# Mutations in a helical minibinder against ribosome hibernation promoting factor

The binder covers a surface of ribosome hibernation promoting factor made mostly of β-strands and their adjoining loops. Strands early in the target's sequence present largely polar and charged side chains, while later strands form a more hydrophobic patch. The 74-residue binder lies against both regions with two helices. Every structure and effect described here is computed by structure prediction, and none has been measured.

Target sequence: MNTSVRFKNLEPSDALKSYVREKLDRMEKYFNGPAEASVVLSIEKFRHSAEINIMGDRLTINGKEETEEMYSAIDMVLDKLEVQIKKNKQKSRAFRSKGKTGSRASDQGGDEVSGQPRVRVQHIEYKPMDVDEAVMQMDLINNSFLVFTNARTETVNVLYRQKDGNYGLIQPRA

Starting binder: SGGEEEERERRIEQLEHRLDQLESLEFQLEFQIQFYRRYPSPENEEDANELEQDLELVRQFIEEVEEKLRRARQ

The two are predicted to dock like this:
Amino acid sequence: MNTSVRFKNLEPSDALKSYVREKLDRMEKYFNGPAEASVVLSIEKFRHSAEINIMGDRLTINGKEETEEMYSAIDMVLDKLEVQIKKNKQKSRAFRSKGKTGSRASDQGGDEVSGQPRVRVQHIEYKPMDVDEAVMQMDLINNSFLVFTNARTETVNVLYRQKDGNYGLIQPRA
Amino acid sequence: SGGEEEERERRIEQLEHRLDQLESLEFQLEFQIQFYRRYPSPENEEDANELEQDLELVRQFIEEVEEKLRRARQ
Repeated sequence: MNTSVRFKNLEPSDALKSYVREKLDRMEKYFNGPAEASVVLSIEKFRHSAEINIMGDRLTINGKEETEEMYSAIDMVLDKLEVQIKKNKQKSRAFRSKGKTGSRASDQGGDEVSGQPRVRVQHIEYKPMDVDEAVMQMDLINNSFLVFTNARTETVNVLYRQKDGNYGLIQPRA
Repeated sequence: SGGEEEERERRIEQLEHRLDQLESLEFQLEFQIQFYRRYPSPENEEDANELEQDLELVRQFIEEVEEKLRRARQ
């Protein structure tokens, strides 16, 4: 599987590259056509983070894990991705969807939960939120854009104010 | 005196976190665009074009946060 590995705030390591590539190569069996992976390995203070994205068979799979040890972070995210791949493979076998026209990995209707009891939190911006919560934050603060972690997709999204006064949402394709 | 410095450092930390999130999103969009262009089809080219518009906006937002961060660090 074609795999690009990026190191952020740590020295590149051939051992880590080989480890993650070897594990990803064992996942190639789940794909019928070409599949590619993108890996970002990073350290912030003492938190080791592994973020992995895979594309193939009209699937986009992503995950991120943080631990105190890089090999552990890599193992955890790969286990998470394998579960996602198996789940999506079962769905794709049941029905093959054609044409993803005009959809920007469209919001999957993640209006799961609202009305969390909040009194006041100065660190709310670090907590994952759904799109409805992000809209409410935008209306209250009157910002031109809001960066947040989508609680449903676990990806970084940007909600922004368009010129026509409507909101736009930027997110990676699902 | 400590209150002002703590507030400035908190703002810097918030801006740094926001920038890190935007850079992660930028990287994800770039990866997806590259994949779609490497395996061309009318559908994949359309997807890449749409994501390129999103990437342009993300890069503008990165620049805005970088400028705010420079001012905060004076």

The binder's first helix runs from target Tyr126 and Val147 toward target Glu36 and Met55. Its second passes over target Arg173, Ile170 and Phe145. Each candidate is made from, and compared with, the best design so far.

## Arg38Met

Arg38Met, at the end of the first helix, is predicted to weaken binding greatly. The arginine rests against target Glu36 and forms a salt bridge with it. Methionine cannot pair with that charge, a plausible cause of the loss, although the candidate cannot be placed reliably on the target.

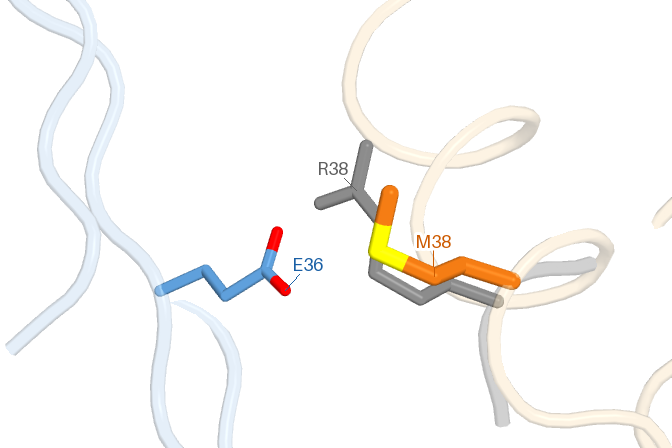
Arg38Met, overlaid on the earlier design's pose beside target Glu36, with the old side chain gray, the new one orange and the target's residues blue. Each close-up shows one of several predicted models, with close polar atoms joined by dashes; some don't hold up in repeat predictions, and the text doesn't count them.

## Glu43Asp

Predicted binding weakens with Glu43Asp, early in the second helix. Glutamate forms a salt bridge with target Arg58, whereas aspartate hardly reaches it. The charge is unchanged, so the shorter side chain is the likely cause.

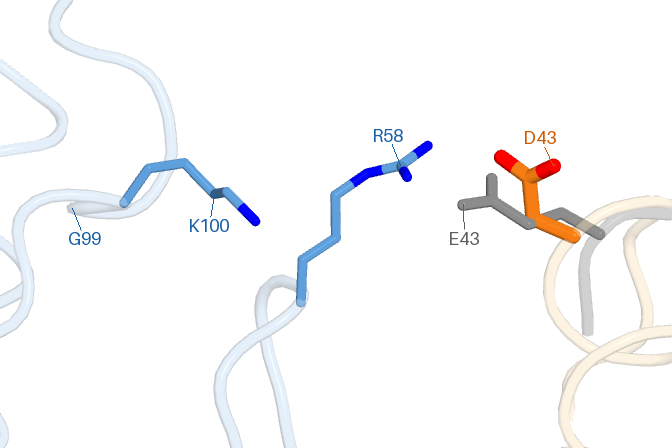
Glu43Asp with target Arg58, Gly99 and Lys100.

## Phe35Leu

In the first helix, Phe35Leu is predicted to weaken binding sharply. The ring lies against target Glu36 and Met55. The leucine candidate has no dependable modelled arrangement, so it is only an inference that this site needs a broad, flat side chain.

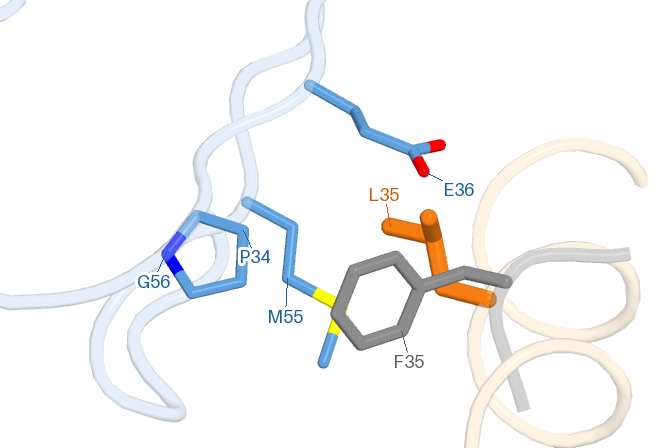
Phe35Leu with target Pro34, Glu36, Met55 and Gly56.

## Gln28Trp

Gln28Trp leaves predicted binding about the same. This first-helix glutamine hydrogen-bonds to target Glu51 and Asn53 and touches Pro172. Tryptophan keeps the bond to Glu51 and spreads over target Ser38, Val40, Glu51 and Asn53. The added packing may simply offset what is lost, and the mutation is not kept.

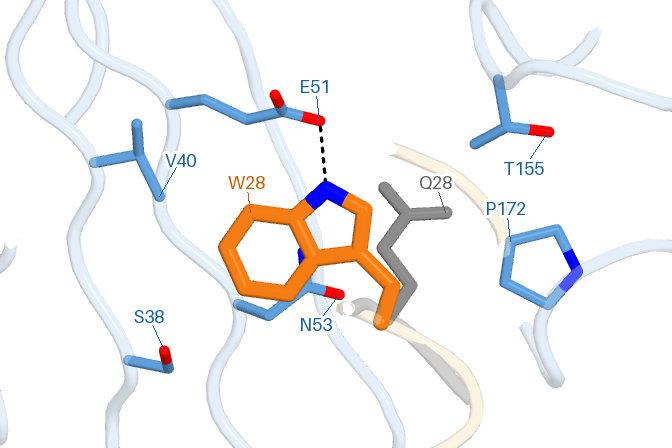
Gln28Trp with target Ser38, Val40, Glu51, Asn53 and Pro172.

## Phe61Tyr

Phe61Tyr, in the second helix, is predicted to weaken binding. Phenylalanine sits among target Phe145, Val158 and Tyr160. Tyrosine loses the Tyr160 contact, and binder Gln32 stops packing against target Arg173. The added hydroxyl may be awkward to accommodate in this hydrophobic patch.

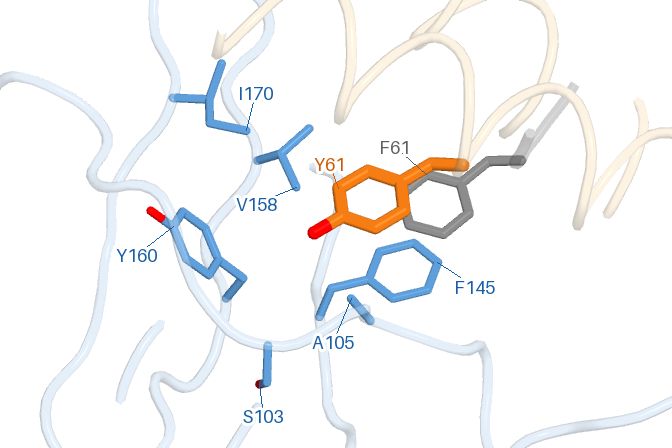
Phe61Tyr with target Phe145, Val158, Tyr160 and Ile170.

## Phe27Asn

Phe27Asn, in the first helix, is predicted to strengthen binding. A ring lying against target Arg6 and Val40 gives way to an amide that hydrogen-bonds to Arg6. Binder Asp20 also gains a salt bridge to target Lys64, and binder Leu29 meets target Pro172. A small polar residue may suit this mostly polar surface and let the helix settle. This candidate replaces the starting binder as the best design so far.

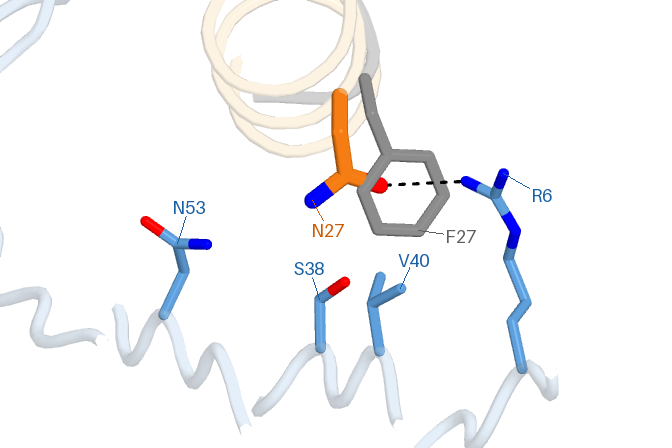
Phe27Asn with target Arg6, Ser38, Val40 and Asn53.

## Gln21Ser/Gln28Arg/Gln32Arg/Leu51Phe

Together, Gln21Ser/Gln28Arg/Gln32Arg/Leu51Phe are predicted to weaken binding severely. Beforehand, binder Gln21 contacts target Val147, Thr149 and Val156, while the other mutated residues gather around target Pro172 and Arg173. The candidate's placement is too uncertain to assign new contacts. Repulsion between the added arginines and target Arg173 is conceivable, but no mutation can be singled out.

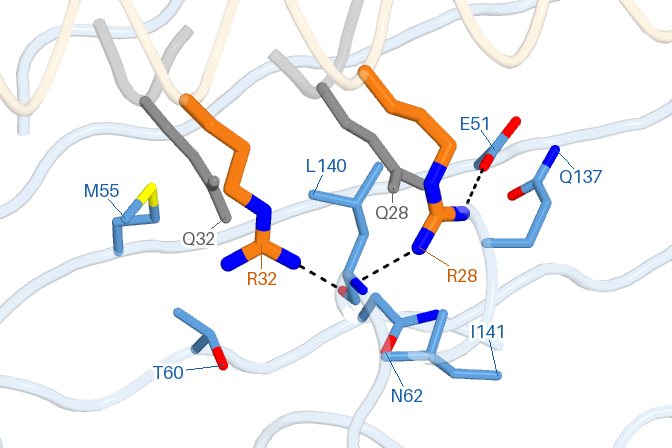
Gln28Arg and Gln32Arg with target residues including Glu51, Met55, Thr60 and Asn62.

## Leu25Ser/Phe35Tyr/Glu43Ser/Glu46Ala

With Leu25Ser/Phe35Tyr/Glu43Ser/Glu46Ala, predicted binding is much weaker. Binder Ser25 loses leucine's packing against target Val156 and Pro172, while binder Tyr35 keeps the ring's contacts and hydrogen-bonds to the backbone of target Pro34. Positions 43 and 46 have little contact to lose. The binder shifts, giving up contacts with target Tyr126 and Val147, perhaps because it lacks hydrophobic support at position 25.

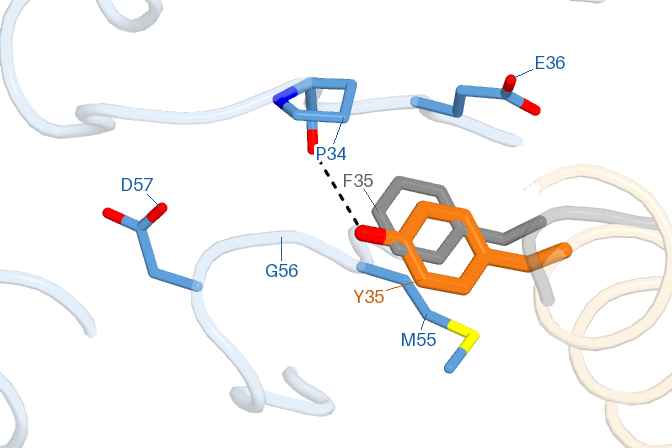
Phe35Tyr with target Pro34, Glu36, Met55, Gly56 and Asp57.

## Arg18Gln

The first-helix mutation Arg18Gln is predicted to strengthen binding. Both side chains rest on target Val147, so the contacts do not explain the gain, though a neutral amide may be easier to bury beside valine than a charge. Gln18 joins Asn27 in the best design so far.

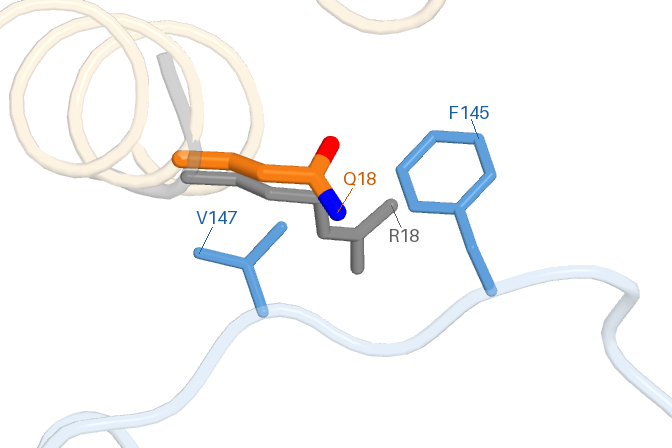
Arg18Gln with target Phe145 and Val147.

## Glu30Leu/Tyr36Leu/Leu57Met/Glu64Ala

Glu30Leu/Tyr36Leu/Leu57Met/Glu64Ala is predicted to weaken binding greatly. Binder Leu36 loses tyrosine's contacts with target Met55 and Arg173, whereas binder Met57 still covers target Tyr160 and Ile170. The replaced glutamates only graze the target. Elsewhere, binder Gln14 separates from target Glu125, and binder Glu50 from target Arg173. Removing the tyrosine is a plausible contributor, but it is not tested alone.

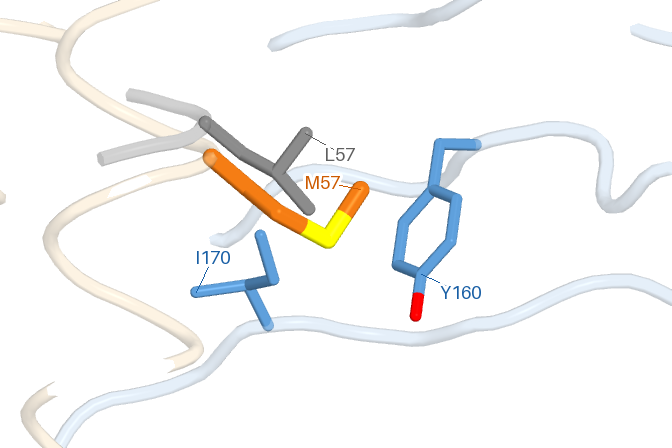
Leu57Met with target Tyr160 and Ile170.

## Tyr39Phe/Asp47Asn/Asp54Ser/Phe61Met

Tyr39Phe/Asp47Asn/Asp54Ser/Phe61Met makes little difference to predicted binding and is not kept. In the binder's loop, Phe39 retains target Pro34 but loses Glu36. Binder Asn47 replaces a salt bridge to target Arg173 with a hydrogen bond and packing, and binder Ser54 stays on target Ile170. Methionine at 61 preserves the ring's contacts and adds Ile170, suggesting that a flexible hydrophobic chain can serve, although gains and losses may cancel.

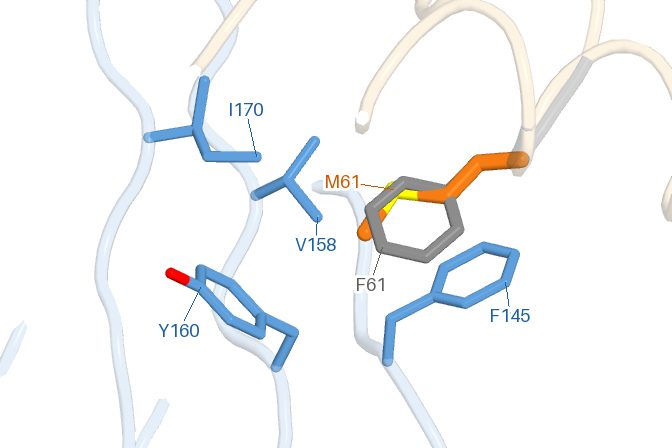
Phe61Met with target Phe145, Val158, Tyr160 and Ile170.

## Asp47Ile

Asp47Ile, in the second helix, leaves predicted binding essentially unchanged. A salt bridge to target Arg173 becomes packing against the same residue, whose long side chain offers nonpolar surface as well as charge. The exchange appears even, and aspartate stays.

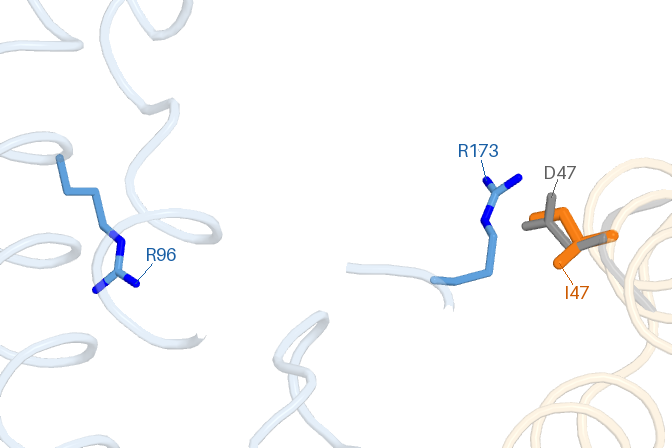
Asp47Ile with target Arg96 and Arg173.

## Glu16Asp/Ser24Leu/Phe31Trp/Leu57Ile

The candidate Glu16Asp/Ser24Leu/Phe31Trp/Leu57Ile is predicted to bind more weakly. Binder Trp31 and Ile57 keep their predecessors' partners, and shortening residue 16 removes a close approach to the like-charged target Glu44. However, binder Leu24 cannot make serine's hydrogen bond to target Glu51, and salt bridges to target Lys8 and Lys64 disappear. These polar losses may outweigh new contacts with target Arg58 and Val158.

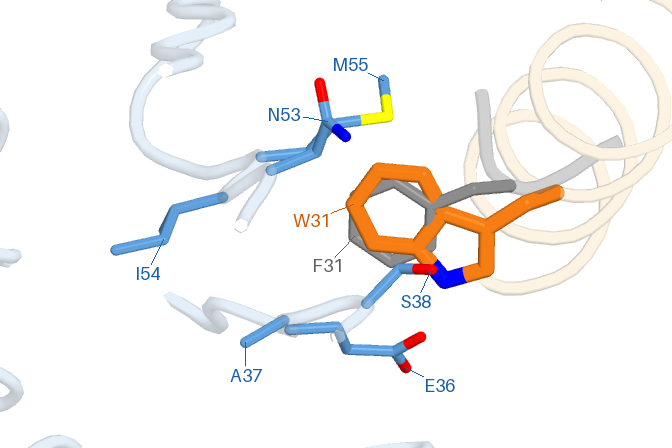
Phe31Trp with target Glu36, Ala37, Ser38, Asn53, Ile54 and Met55.

## Asn27Trp/Asp47Glu/Leu51Ala/Leu57Asp

Asn27Trp/Asp47Glu/Leu51Ala/Leu57Asp brings a large drop in predicted binding. Tryptophan spreads over the strands around target Ser38 and Glu51, where asparagine makes only light contact, and binder Glu47 preserves the salt bridge to target Arg173. But binder Ala51 no longer reaches that arginine, binder Asp57 scarcely meets target Tyr160 and Ile170, and contacts with target Glu125 and Tyr126 are lost. Removing the leucines, and placing a charge by the hydrophobic patch, may contribute, as may bulk at 27.

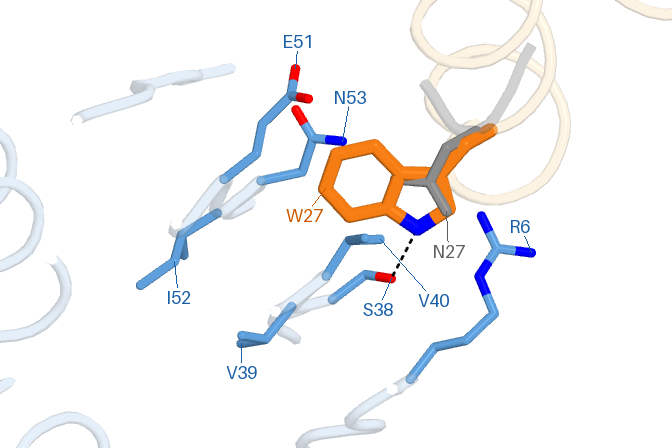
Asn27Trp with target residues including Arg6, Ser38, Val40, Glu51 and Asn53.

## Phe31Asn

Phe31Asn, in the first helix, is predicted to weaken binding sharply. The ring spans target Glu36 to Ser38 on one strand and Asn53 to Met55 on another. Asparagine offers only a hydrogen bond to target Ser38, which in this setting seems a poor substitute. Binder Gln32 gains contact with target Thr60, while binder Gln14 loses packing against target Glu125.

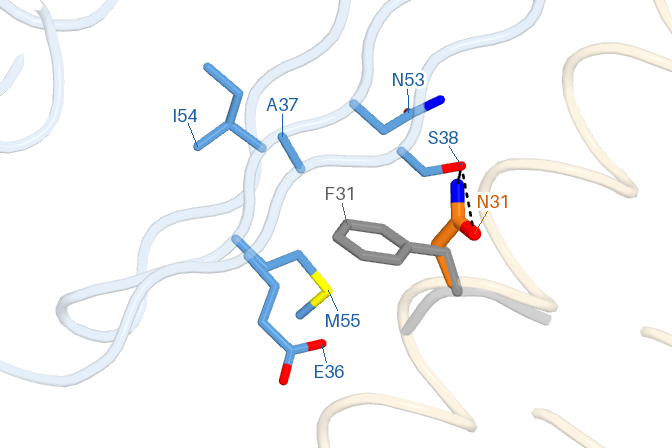
Phe31Asn with target Glu36, Ala37, Ser38, Asn53, Ile54 and Met55.

## Leu29Thr/Tyr39Trp/Glu46Trp/Phe61Tyr

After Leu29Thr/Tyr39Trp/Glu46Trp/Phe61Tyr, predicted binding is far weaker. Binder residues 28 and 29 both lose target Pro172, and binder Gln14 loses target Glu125. Binder Trp39 still touches target Pro34 and hydrogen-bonds to Glu36, while position 46 makes no lasting contact. Tyrosine at 61, unfavorable alone, keeps the ring's partners here. Looser packing around the target's Pro172 may add to its cost.

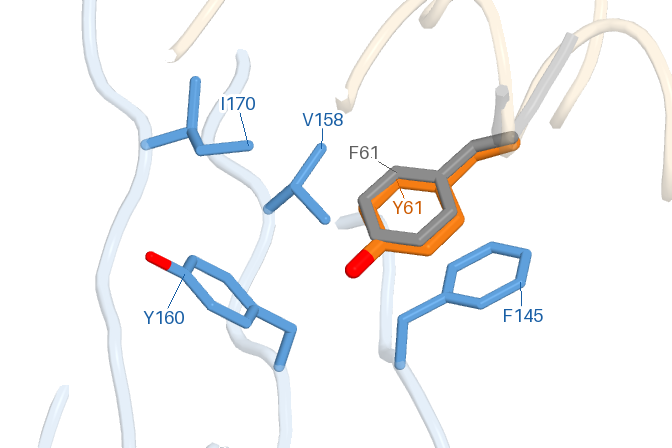
Phe61Tyr with target Phe145, Val158, Tyr160 and Ile170.

## Asp20Ser

Asp20Ser has no appreciable effect on predicted binding and is not kept. The first-helix aspartate forms salt bridges with target Lys8 and Lys64, whereas serine merely brushes Lys64. These charge pairs may contribute little because water competes for them.

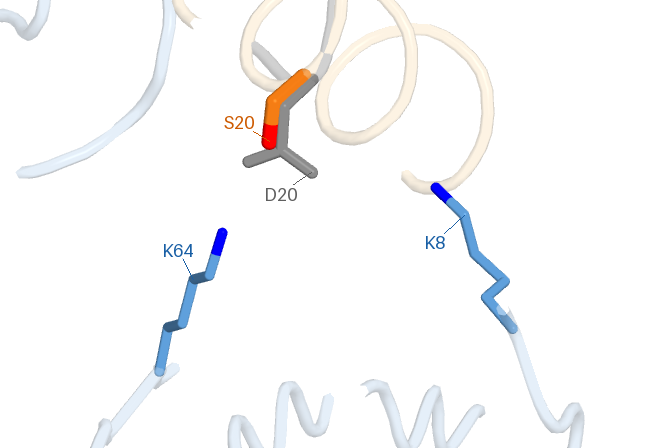
Asp20Ser with target Lys8 and Lys64.

## Phe31Asn/Asn44Arg/Asp47Ile/Asp54Asn

Phe31Asn/Asn44Arg/Asp47Ile/Asp54Asn is predicted to strengthen binding and is carried forward. In place of the ring's broad packing, binder Asn31 hydrogen-bonds to the backbone of target Glu36, Asn53 and Met55 and rests against Ser38 and Asn53. Position 44, previously without a stable partner, gains a salt bridge to target Asp57. Binder Ile47 trades charge pairing for packing at target Arg173, and binder Asn54 stays on target Ile170. Binder Asn27 gains a hydrogen bond to target Glu51, while binder Tyr39 loses its bond to target Glu36.

Alone, Phe31Asn is strongly unfavorable and Asp47Ile neutral, so the gain belongs to the combination. The accompanying mutations may seat the amide where it can reach the target's backbone.

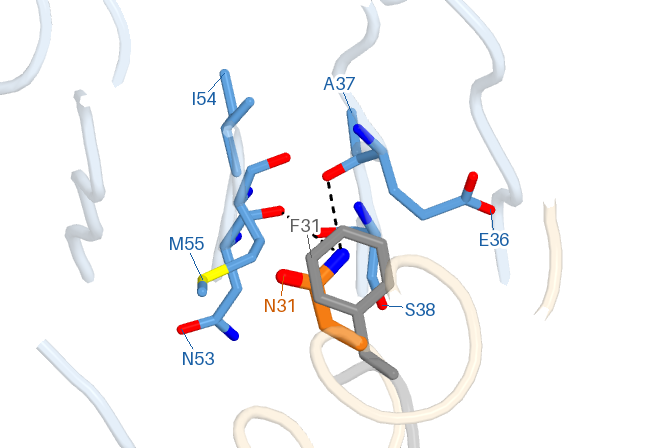
Phe31Asn with target Glu36, Ala37, Ser38, Asn53, Ile54 and Met55.

## The resulting design

The best design overall carries Arg18Gln/Phe27Asn/Phe31Asn/Asn44Arg/Asp47Ile/Asp54Asn and is predicted to bind much more strongly than the starting binder.

Final sequence: SGGEEEERERRIEQLEHQLDQLESLENQLENQIQFYRRYPSPEREEIANELEQNLELVRQFIEEVEEKLRRARQ

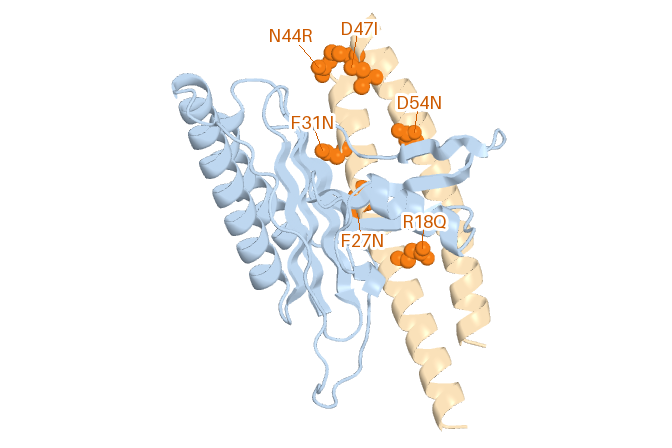
The final complex, with the target pale blue, the binder pale orange and side chains that differ from the start as orange spheres.

## What the predictions favor

Over the target's hydrophobic patch and the loop at Pro172 and Arg173, the predictions favor nonpolar binder residues: Leu25, Leu51, Leu57 and Phe61. Evidence for the leucines comes only from combined mutations. Position 61 tolerates methionine in one combination but disfavors tyrosine, and position 18 prefers glutamine to arginine.

Around target Glu36 and Met55, they favor an aromatic ring at binder position 35 and arginine at 38, with less direct support for Tyr36. On the polar strands, asparagine is preferred to phenylalanine at 27, and serine at 24 supplies a hydrogen bond. Position 31 appears to need either broad ring packing or an amide that reaches the target's backbone, the latter seen only alongside binder Arg44, Ile47 and Asn54.

Salt bridges vary in predicted value: the binder's charges at 20 and 47 are dispensable, whereas replacing Arg38 with methionine or shortening Glu43 is costly in the starting design. The predictions also argue against putting small or charged residues in place of the interface leucines, and against removing the ring at 31 or 35 without interactions to replace it.